Client: My target is a phage-related protein from [Eubacterium] siraeum: MAKNLIWVKGVLLPPPDIDGYNATRCKTWEPNTGRNAAGTTVGSILCWKYKIELKWSFLTEAQVKSLRNLFENKPDYFAVKFDYDGEYKEITAYSTDLTATGKLYAGSGYYYKSVSINLIER

My starting nanobody is: QVQLVESGGGLVQPGGSLRLSCAASGFTVSDYIMYWVRQAPGKGPEWLSHMLPRSNIKKYTDSVKGRFTISRDNAKNTLYLQMNSLKPDDTAVYYCVALSPDNAFEQYWGQGTQVTVSS

Modelled complex:
């Protein structure tokens, strides 16, 4: 099976740009994490959460509409299967706004030069 | 019955050239967004280049820009990747991918062709 594929709500997303797939495991700290009067860090990591940044180039208007329908309709939290360092992970996530910029006309219709969205583990 | 069949892979020395072909059937190649994607051993798939439908608009990743050229021949319903100045890091299985311009989730993959660049 090819790696760095991503499924959202059970559907395989289009291949993102090479620099348009970035999966990060982020620390979430306890609310009281900080430095005490001696300058020592206190507190602990509550958990680790995944963040997935996705970017595509040159998607059609219709393709962007299908992505909007996937991300901008209920449910707000959804299943994501993705590759992290060669190992597939499954999480429940929500998305940021889908950003589509640089609209242009090319032969067969309108295209967006740049499309991006972030997925954040619940 | 959509099919994509890649060919033209093989063993080549560093600095050499190869031309990959992707013969399409069951659809018209100029109506789809066509991609070349590669997967090196131990790595994930890497989008390399794509070509927009019914146009000469093309995009390349930085690692292949200037060395690789995507093109299509509508009469033969075939997509090409001309690969020049090959490096050992280009060793991978190369896939042809067709993505529907009407639906972001309708995509077709070929079986891939192996390219090996070594002394």
């Amino acid at each position: 099976m090819a790696k760095n594929l991503i499924w959202v709500k059970g559907v395989l997303l289009p291949p993102p740009d090479i620099d348009g797939y970035n999966a990060t495991r982020c620390k979430t700290w306890e609310p009281n994490t900080g430095r005490n009067a001696a300058g020592t860090t206190v507190g602990s990591i509550l958990c680790w959460k995944y963040k997935i940044e996705l970017k595509w180039s040159f998607l059609t208007e219709a393709q962007v509409k299908s992505l909007r329908n996937l991300f901008e309709n209920k449910p707000d939290y959804f299943a994501v299967k993705f590759d992290y360092d060669g190992e597939y992970k499954e999480i429940t996530a929500y998305s940021t706004d889908l950003t589509a910029t640089g609209k242009l006309y090319a032969g067969s219709g309108y295209y967006y030069k740049s499309v991006s969205i972030n997925l954040i583990e619940r | 019955q959509v099919q994509l069949v890649e060919s033209g892979g093989g063993l080549v020395q560093p600095g050499g050239s190869l031309r990959l072909s992707c013969a399409a059937s069951g659809f018209t190649v100029s109506d789809y967004i066509m991609y070349w994607v590669r997967q090196a051993p131990g790595k994930g798939p890497e989008w390399l280049s794509h070509m927009l439908p019914r146009s000469n608009i093309k995009k390349y990743t930085d690692s292949v820009k200037g060395r690789f050229t995507i093109s299509r021949d509508n009469a033969k319903n075939t997509l090409y990747l001309q690969m020049n100045s090959l490096k050992p890091d280009d060793t991978a299985v190369y896939y042809c991918v067709a993505l529907s311009p009407d639906n972001a989730f309708e995509q077709y993959w070929g079986q891939g062709t192996q390219v090996t660049v070594s002394s």

How does it sit?

Consultant: Numbering each chain sequentially, the nanobody's CDR3 lies against the target's V11 to P14 loop and the helix bearing Q63, S66, L67 and L70. CDR2 covers target F58, A106 and Y111, while the framework meets the target's N-terminus, P15, D17 and I18. These structures are computed, and every verdict on binding is likewise a prediction from a modeled interface, not a measurement.

Client: With this as the template, what about L to V at position 52 in CDR2, where leucine touches target F58 and Y111?

Consultant: Predicted binding is essentially unchanged. The shorter valine only grazes target F58, suggesting leucine's contacts matter little. The template stays.

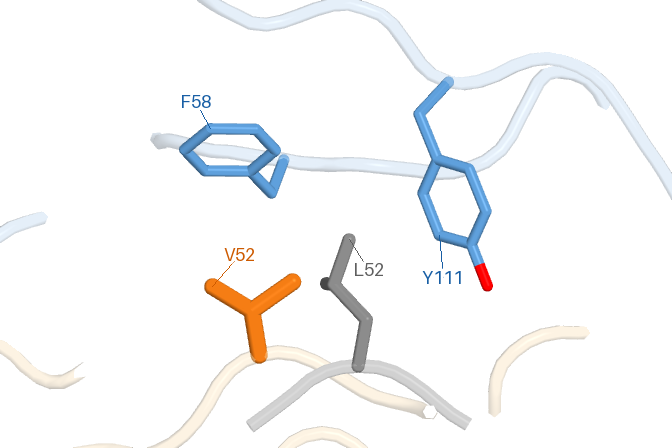
L to V at position 52 beside target F58 and Y111, with the old side chain gray, the new orange and target residues blue. These views use one predicted model apiece and draw its polar contacts as dashes; the discussion ignores those that don't recur across predictions.

Client: And P to T at position 53 with P to L at position 101? The first proline skims target S108 and Y111; the second, in CDR3, hydrogen-bonds through its backbone to target T60.

Consultant: The pair is predicted to diminish binding sharply, and no reliable pose emerges. Losing two rigid prolines may loosen the loops, but neither substitution can be singled out.

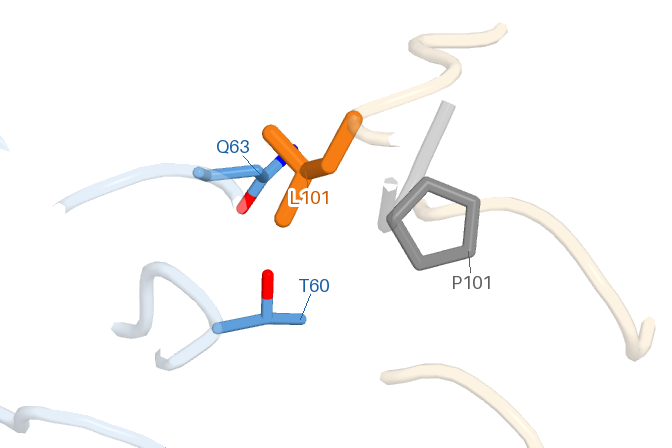
P to L at position 101, overlaid on the template's pose near target T60 and Q63.

Client: Take H to M at position 50 with I to L at position 57. These CDR2 residues contact target F58 and A106, respectively.

Consultant: Together they are predicted to boost binding, making this variant the template. Methionine just brushes target F58, leucine settles against it, and binder F105 gains target P14. Better nonpolar packing may explain it, with the credit undivided.

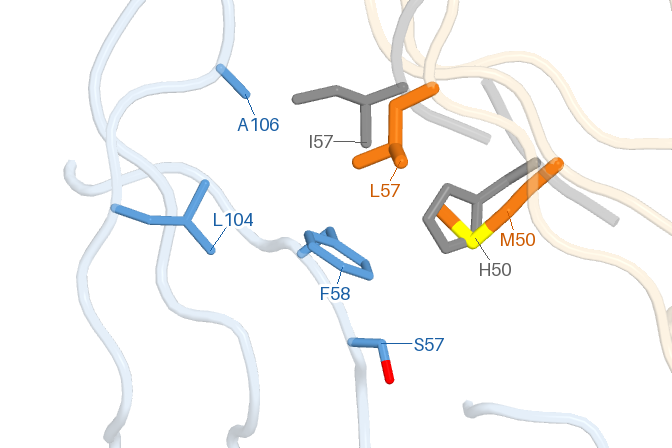
H to M at position 50 and I to L at position 57, near target F58 and A106.

Client: S to I at position 100? This CDR3 serine's backbone hydrogen-bonds to target Q63.

Consultant: That is predicted to diminish binding. The bond disappears, as does binder F105's contact with target P14. A bulky, branched side chain may distort the loop.

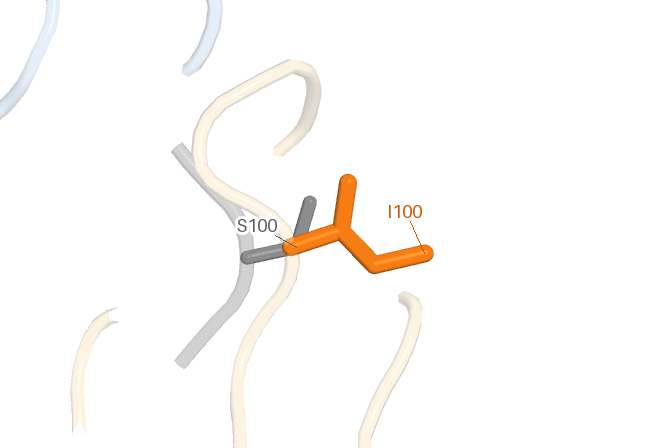
S to I at position 100, with no target residue close enough to draw.

Client: P to Y at position 101, whose backbone bonds to target T60?

Consultant: Expect it to diminish binding. Tyrosine keeps the bond and leans on target T60, but binder W47 and F105 lose target P15 and P14, respectively. Proline may hold the loop's shape.

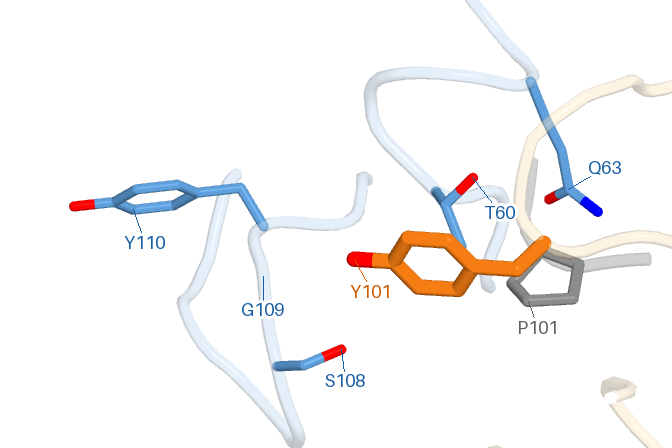
P to Y at position 101, near target T60 and Q63.

Client: F to Y at position 105? This CDR3 ring nestles among target V11, L13, P14, S66, L67 and L70.

Consultant: The added hydroxyl is predicted to diminish binding. It bonds to target S66's backbone, while contacts with target L13, P14 and L67 vanish. This largely hydrophobic pocket probably accommodates a polar group poorly.

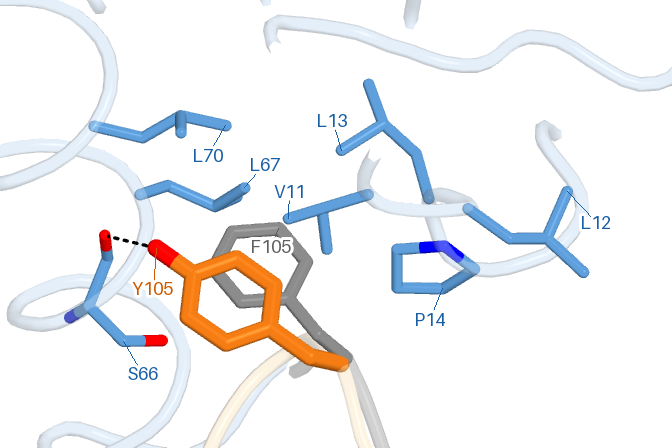
F to Y at position 105, among target V11, L13, S66 and L70.

Client: What about P to Q at position 101, again at the bond to target T60?

Consultant: Glutamine is also predicted to diminish binding. The bond survives, though binder P45 loses target A2. As with tyrosine, proline's rigidity may be what is missing.

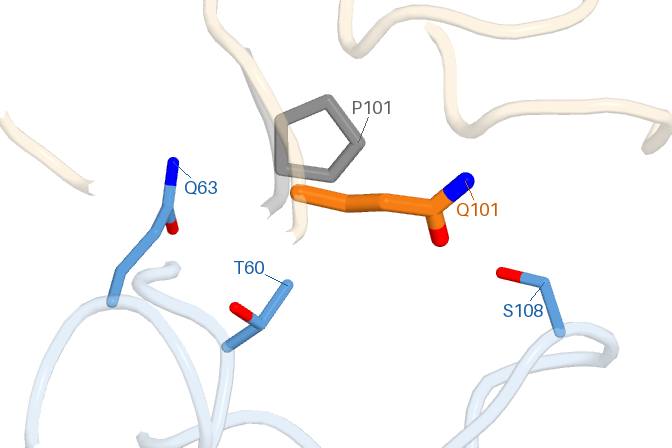
P to Q at position 101, near target T60 and Q63.

Client: Q to W at position 107? This CDR3 glutamine touches target L12 and hydrogen-bonds to target L13's backbone.

Consultant: The prediction is that it diminishes binding. Tryptophan reaches target P14 and P15 instead, and binder A104 loses its bond to target S66. Here, added ring contact apparently cannot repay the lost hydrogen bonds.

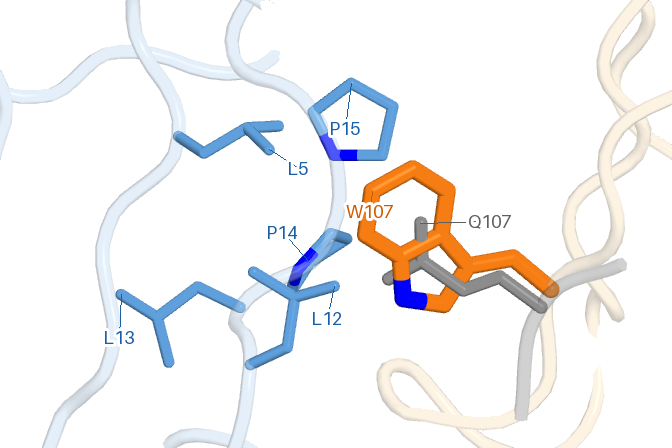
Q to W at position 107, beside target L12 through P15.

Client: R to P at position 54 in CDR2, where arginine rests against target S108?

Consultant: Proline is predicted to boost binding, and joins the template. It meets target F58, A106 and Y111, while binder M50 gains target D17 and I18. A compact, rigid ring plausibly suits this aromatic patch.

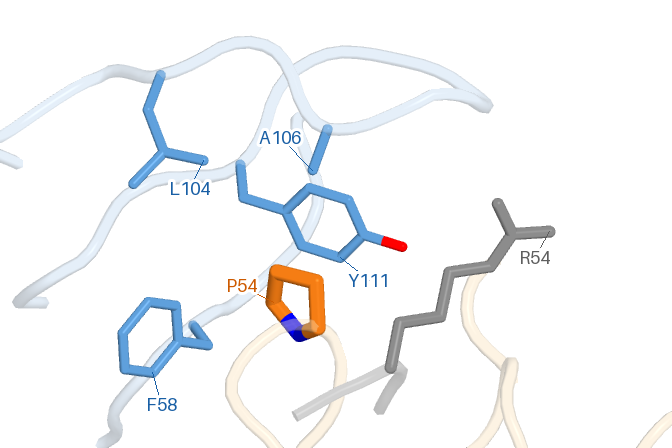
R to P at position 54, with the old binder overlaid on the new pose near target F58, A106 and Y111.

Client: L to M at position 99, the CDR3 leucine against target P14?

Consultant: This is predicted to diminish binding greatly. Methionine retains target P14, but binder P45 and W47 lose their hydrogen bonds to target K3. The longer chain may unsettle the neighboring framework's fit.

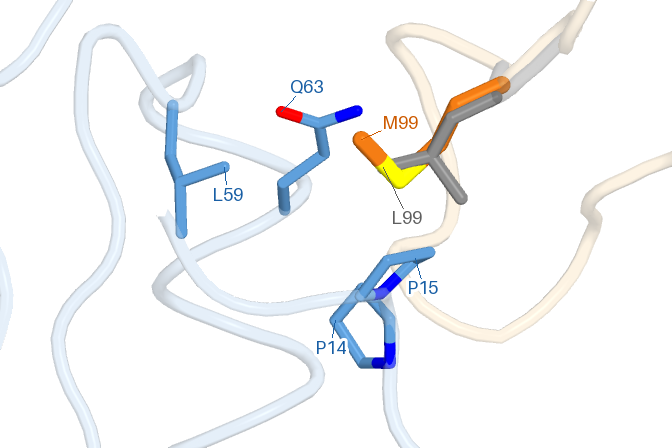
L to M at position 99, near target P14 and P15.

Client: A to S at position 104? This CDR3 alanine touches target P14, Q63 and L67, and its backbone bonds to target S66.

Consultant: Small as it is, the substitution is predicted to diminish binding severely, leaving no trustworthy pose. A hydroxyl may be too polar or bulky for this nook.

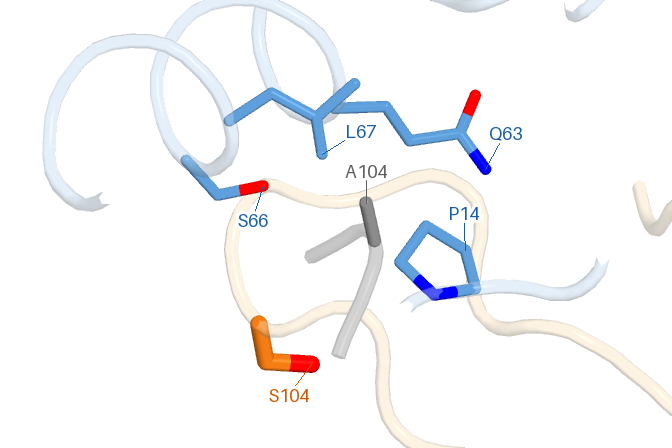
A to S at position 104, overlaid on the template's pose by target P14, Q63, S66 and L67.

Client: S to F at position 55, a CDR2 serine touching target F58?

Consultant: The model has it boosting binding, so it enters the template. Phenylalanine spans target F58 and L104, and binder L57 regains target F58. The ring probably covers hydrophobic surface that serine leaves exposed.

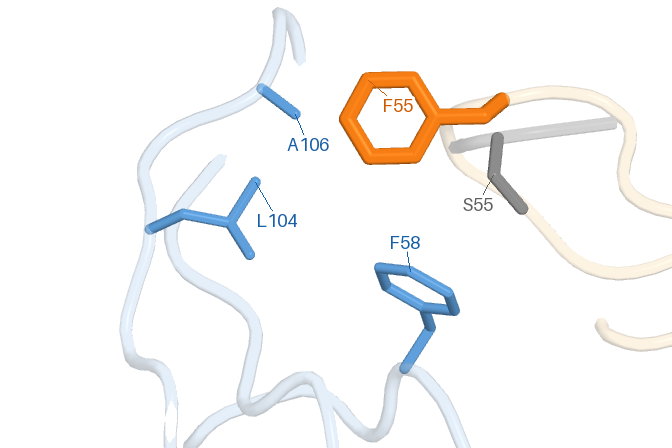
S to F at position 55, near target F58 and L104.

Client: L to F at position 99, where leucine meets target P14?

Consultant: It is predicted to diminish binding steeply. Phenylalanine touches both target P14 and P15, so contacts alone don't explain the drop; the ring may be too large.

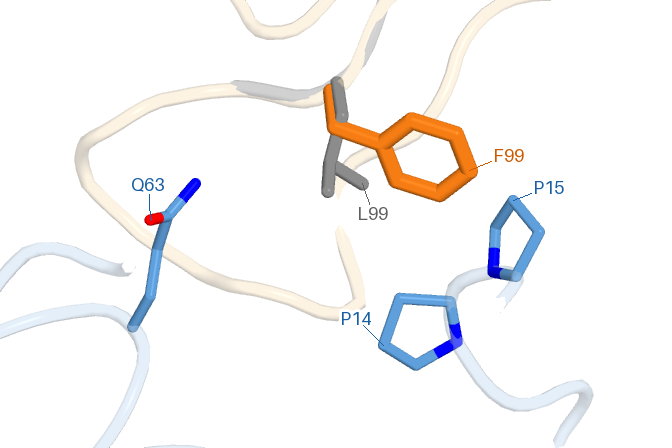
L to F at position 99, beside target P14 and P15.

Client: L to Y at position 52 with Q to W at position 107? In this template, the leucine grazes target S57 and the glutamine touches target L12.

Consultant: Predicted binding holds about level, and the template stays. Tyrosine bonds to target D17 and contacts target S57 and F58; tryptophan touches target L12 and P15. Tyrosine might offset a cost from tryptophan, but the template has changed since tryptophan appeared alone.

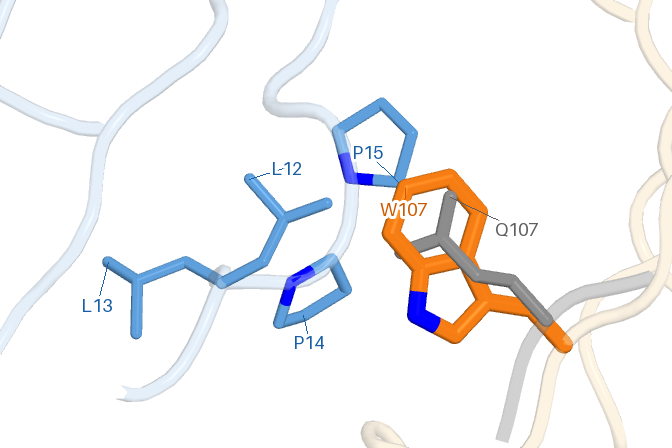
Q to W at position 107, near target L12 and P15.

Client: Y to K at position 35 with S to R at position 100? The CDR1 tyrosine touches target P15; the serine's backbone bonds to target Q63.

Consultant: These are predicted to diminish binding drastically. Arginine keeps the bond, but lysine finds no stable partner, the pose moves, and binder M50 loses target D17 and I18. Either long, charged side chain could be responsible.

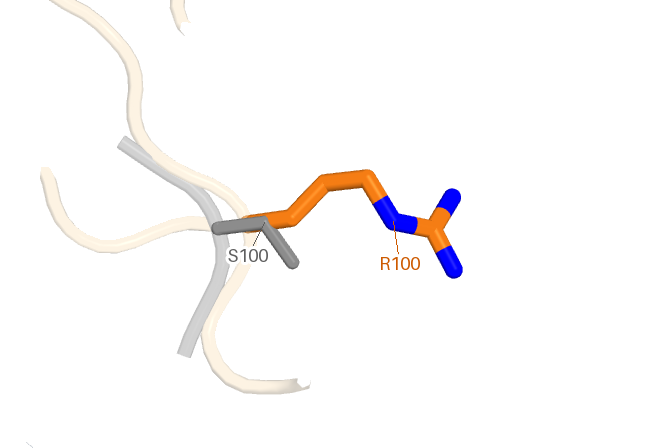
S to R at position 100, with no target residue within drawing range.

Client: P to G at position 54, where proline lies against target F58 and Y111?

Consultant: Glycine is predicted to diminish binding. It makes no lasting contact, although binder L52 and F55 pick up target F58 and Y111, respectively. Proline likely supplies both packing and stiffness.

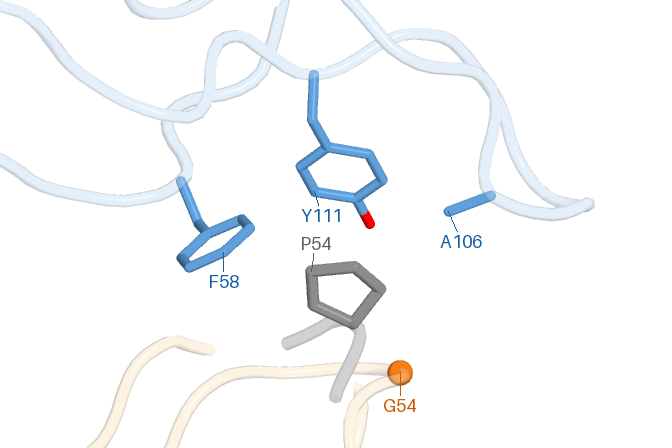
P to G at position 54, near target F58 and Y111.

Client: L to I at position 99 with F to Y at position 105? Leucine touches target P14; phenylalanine fills the pocket between the target's loop and helix.

Consultant: In the prediction, the combination diminishes binding. Isoleucine shifts to target P15, and binder A104 loses target L67. Tyrosine keeps the pocket contacts and bonds to target S66's backbone, yet burying its hydroxyl may still be costly.

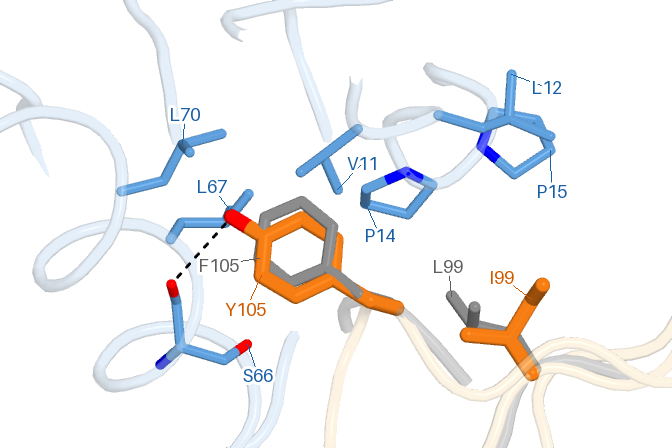
L to I at position 99 and F to Y at position 105, near target P14, P15, S66 and L67.

Client: And L to I at position 99 alone, replacing the leucine against target P14?

Consultant: Predicted binding hardly moves, so the template stays. Isoleucine again meets target P15, and binder A104 again loses target L67. Leucine's size and branching seem to be what counts, and tyrosine probably causes the preceding variant's decline.

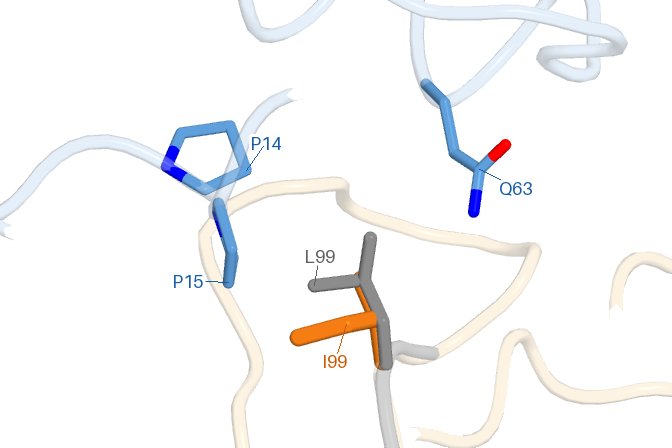
L to I at position 99, beside target P14 and P15.

Client: Which design is best overall?

Consultant: The one carrying M50, P54, F55 and L57: QVQLVESGGGLVQPGGSLRLSCAASGFTVSDYIMYWVRQAPGKGPEWLSMMLPPFNLKKYTDSVKGRFTISRDNAKNTLYLQMNSLKPDDTAVYYCVALSPDNAFEQYWGQGTQVTVSS

Together, these CDR2 substitutions are predicted to boost binding greatly over the start, with a confidently modeled interface.

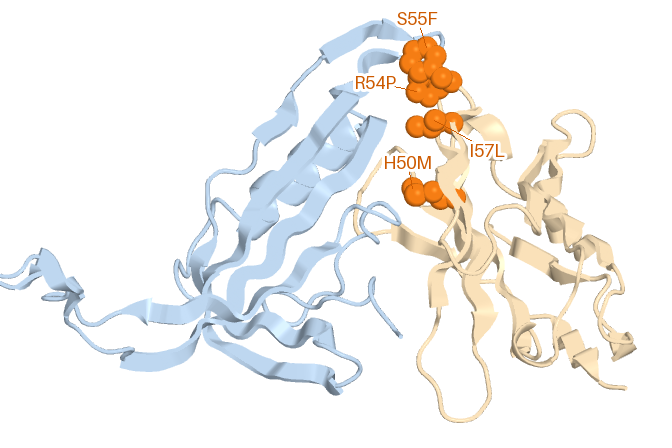
The final complex, with the target pale blue, the binder pale orange and substituted side chains as orange spheres.

Client: So what does this target want?

Consultant: The predictions favor nonpolar coverage of two patches. Around target F58, L104 and Y111, they prefer a rigid proline at binder position 54 and an aromatic ring at 55, with L57 alongside and M50 reaching target D17 and I18. Binder K59 adds a salt bridge to target D17.

Between the target's V11 to P15 loop and its helix, they favor phenylalanine at binder position 105, alanine at 104, and leucine or isoleucine at 99. Binder S100 and P101 are best kept, with their backbone bonds to target Q63 and T60. Binder position 52 appears tolerant, while tryptophan at 107 shows no clear benefit. Avoid hydroxyls at binder positions 104 and 105, methionine or phenylalanine at 99, bulk at 100, and replacing the prolines at 54 and 101.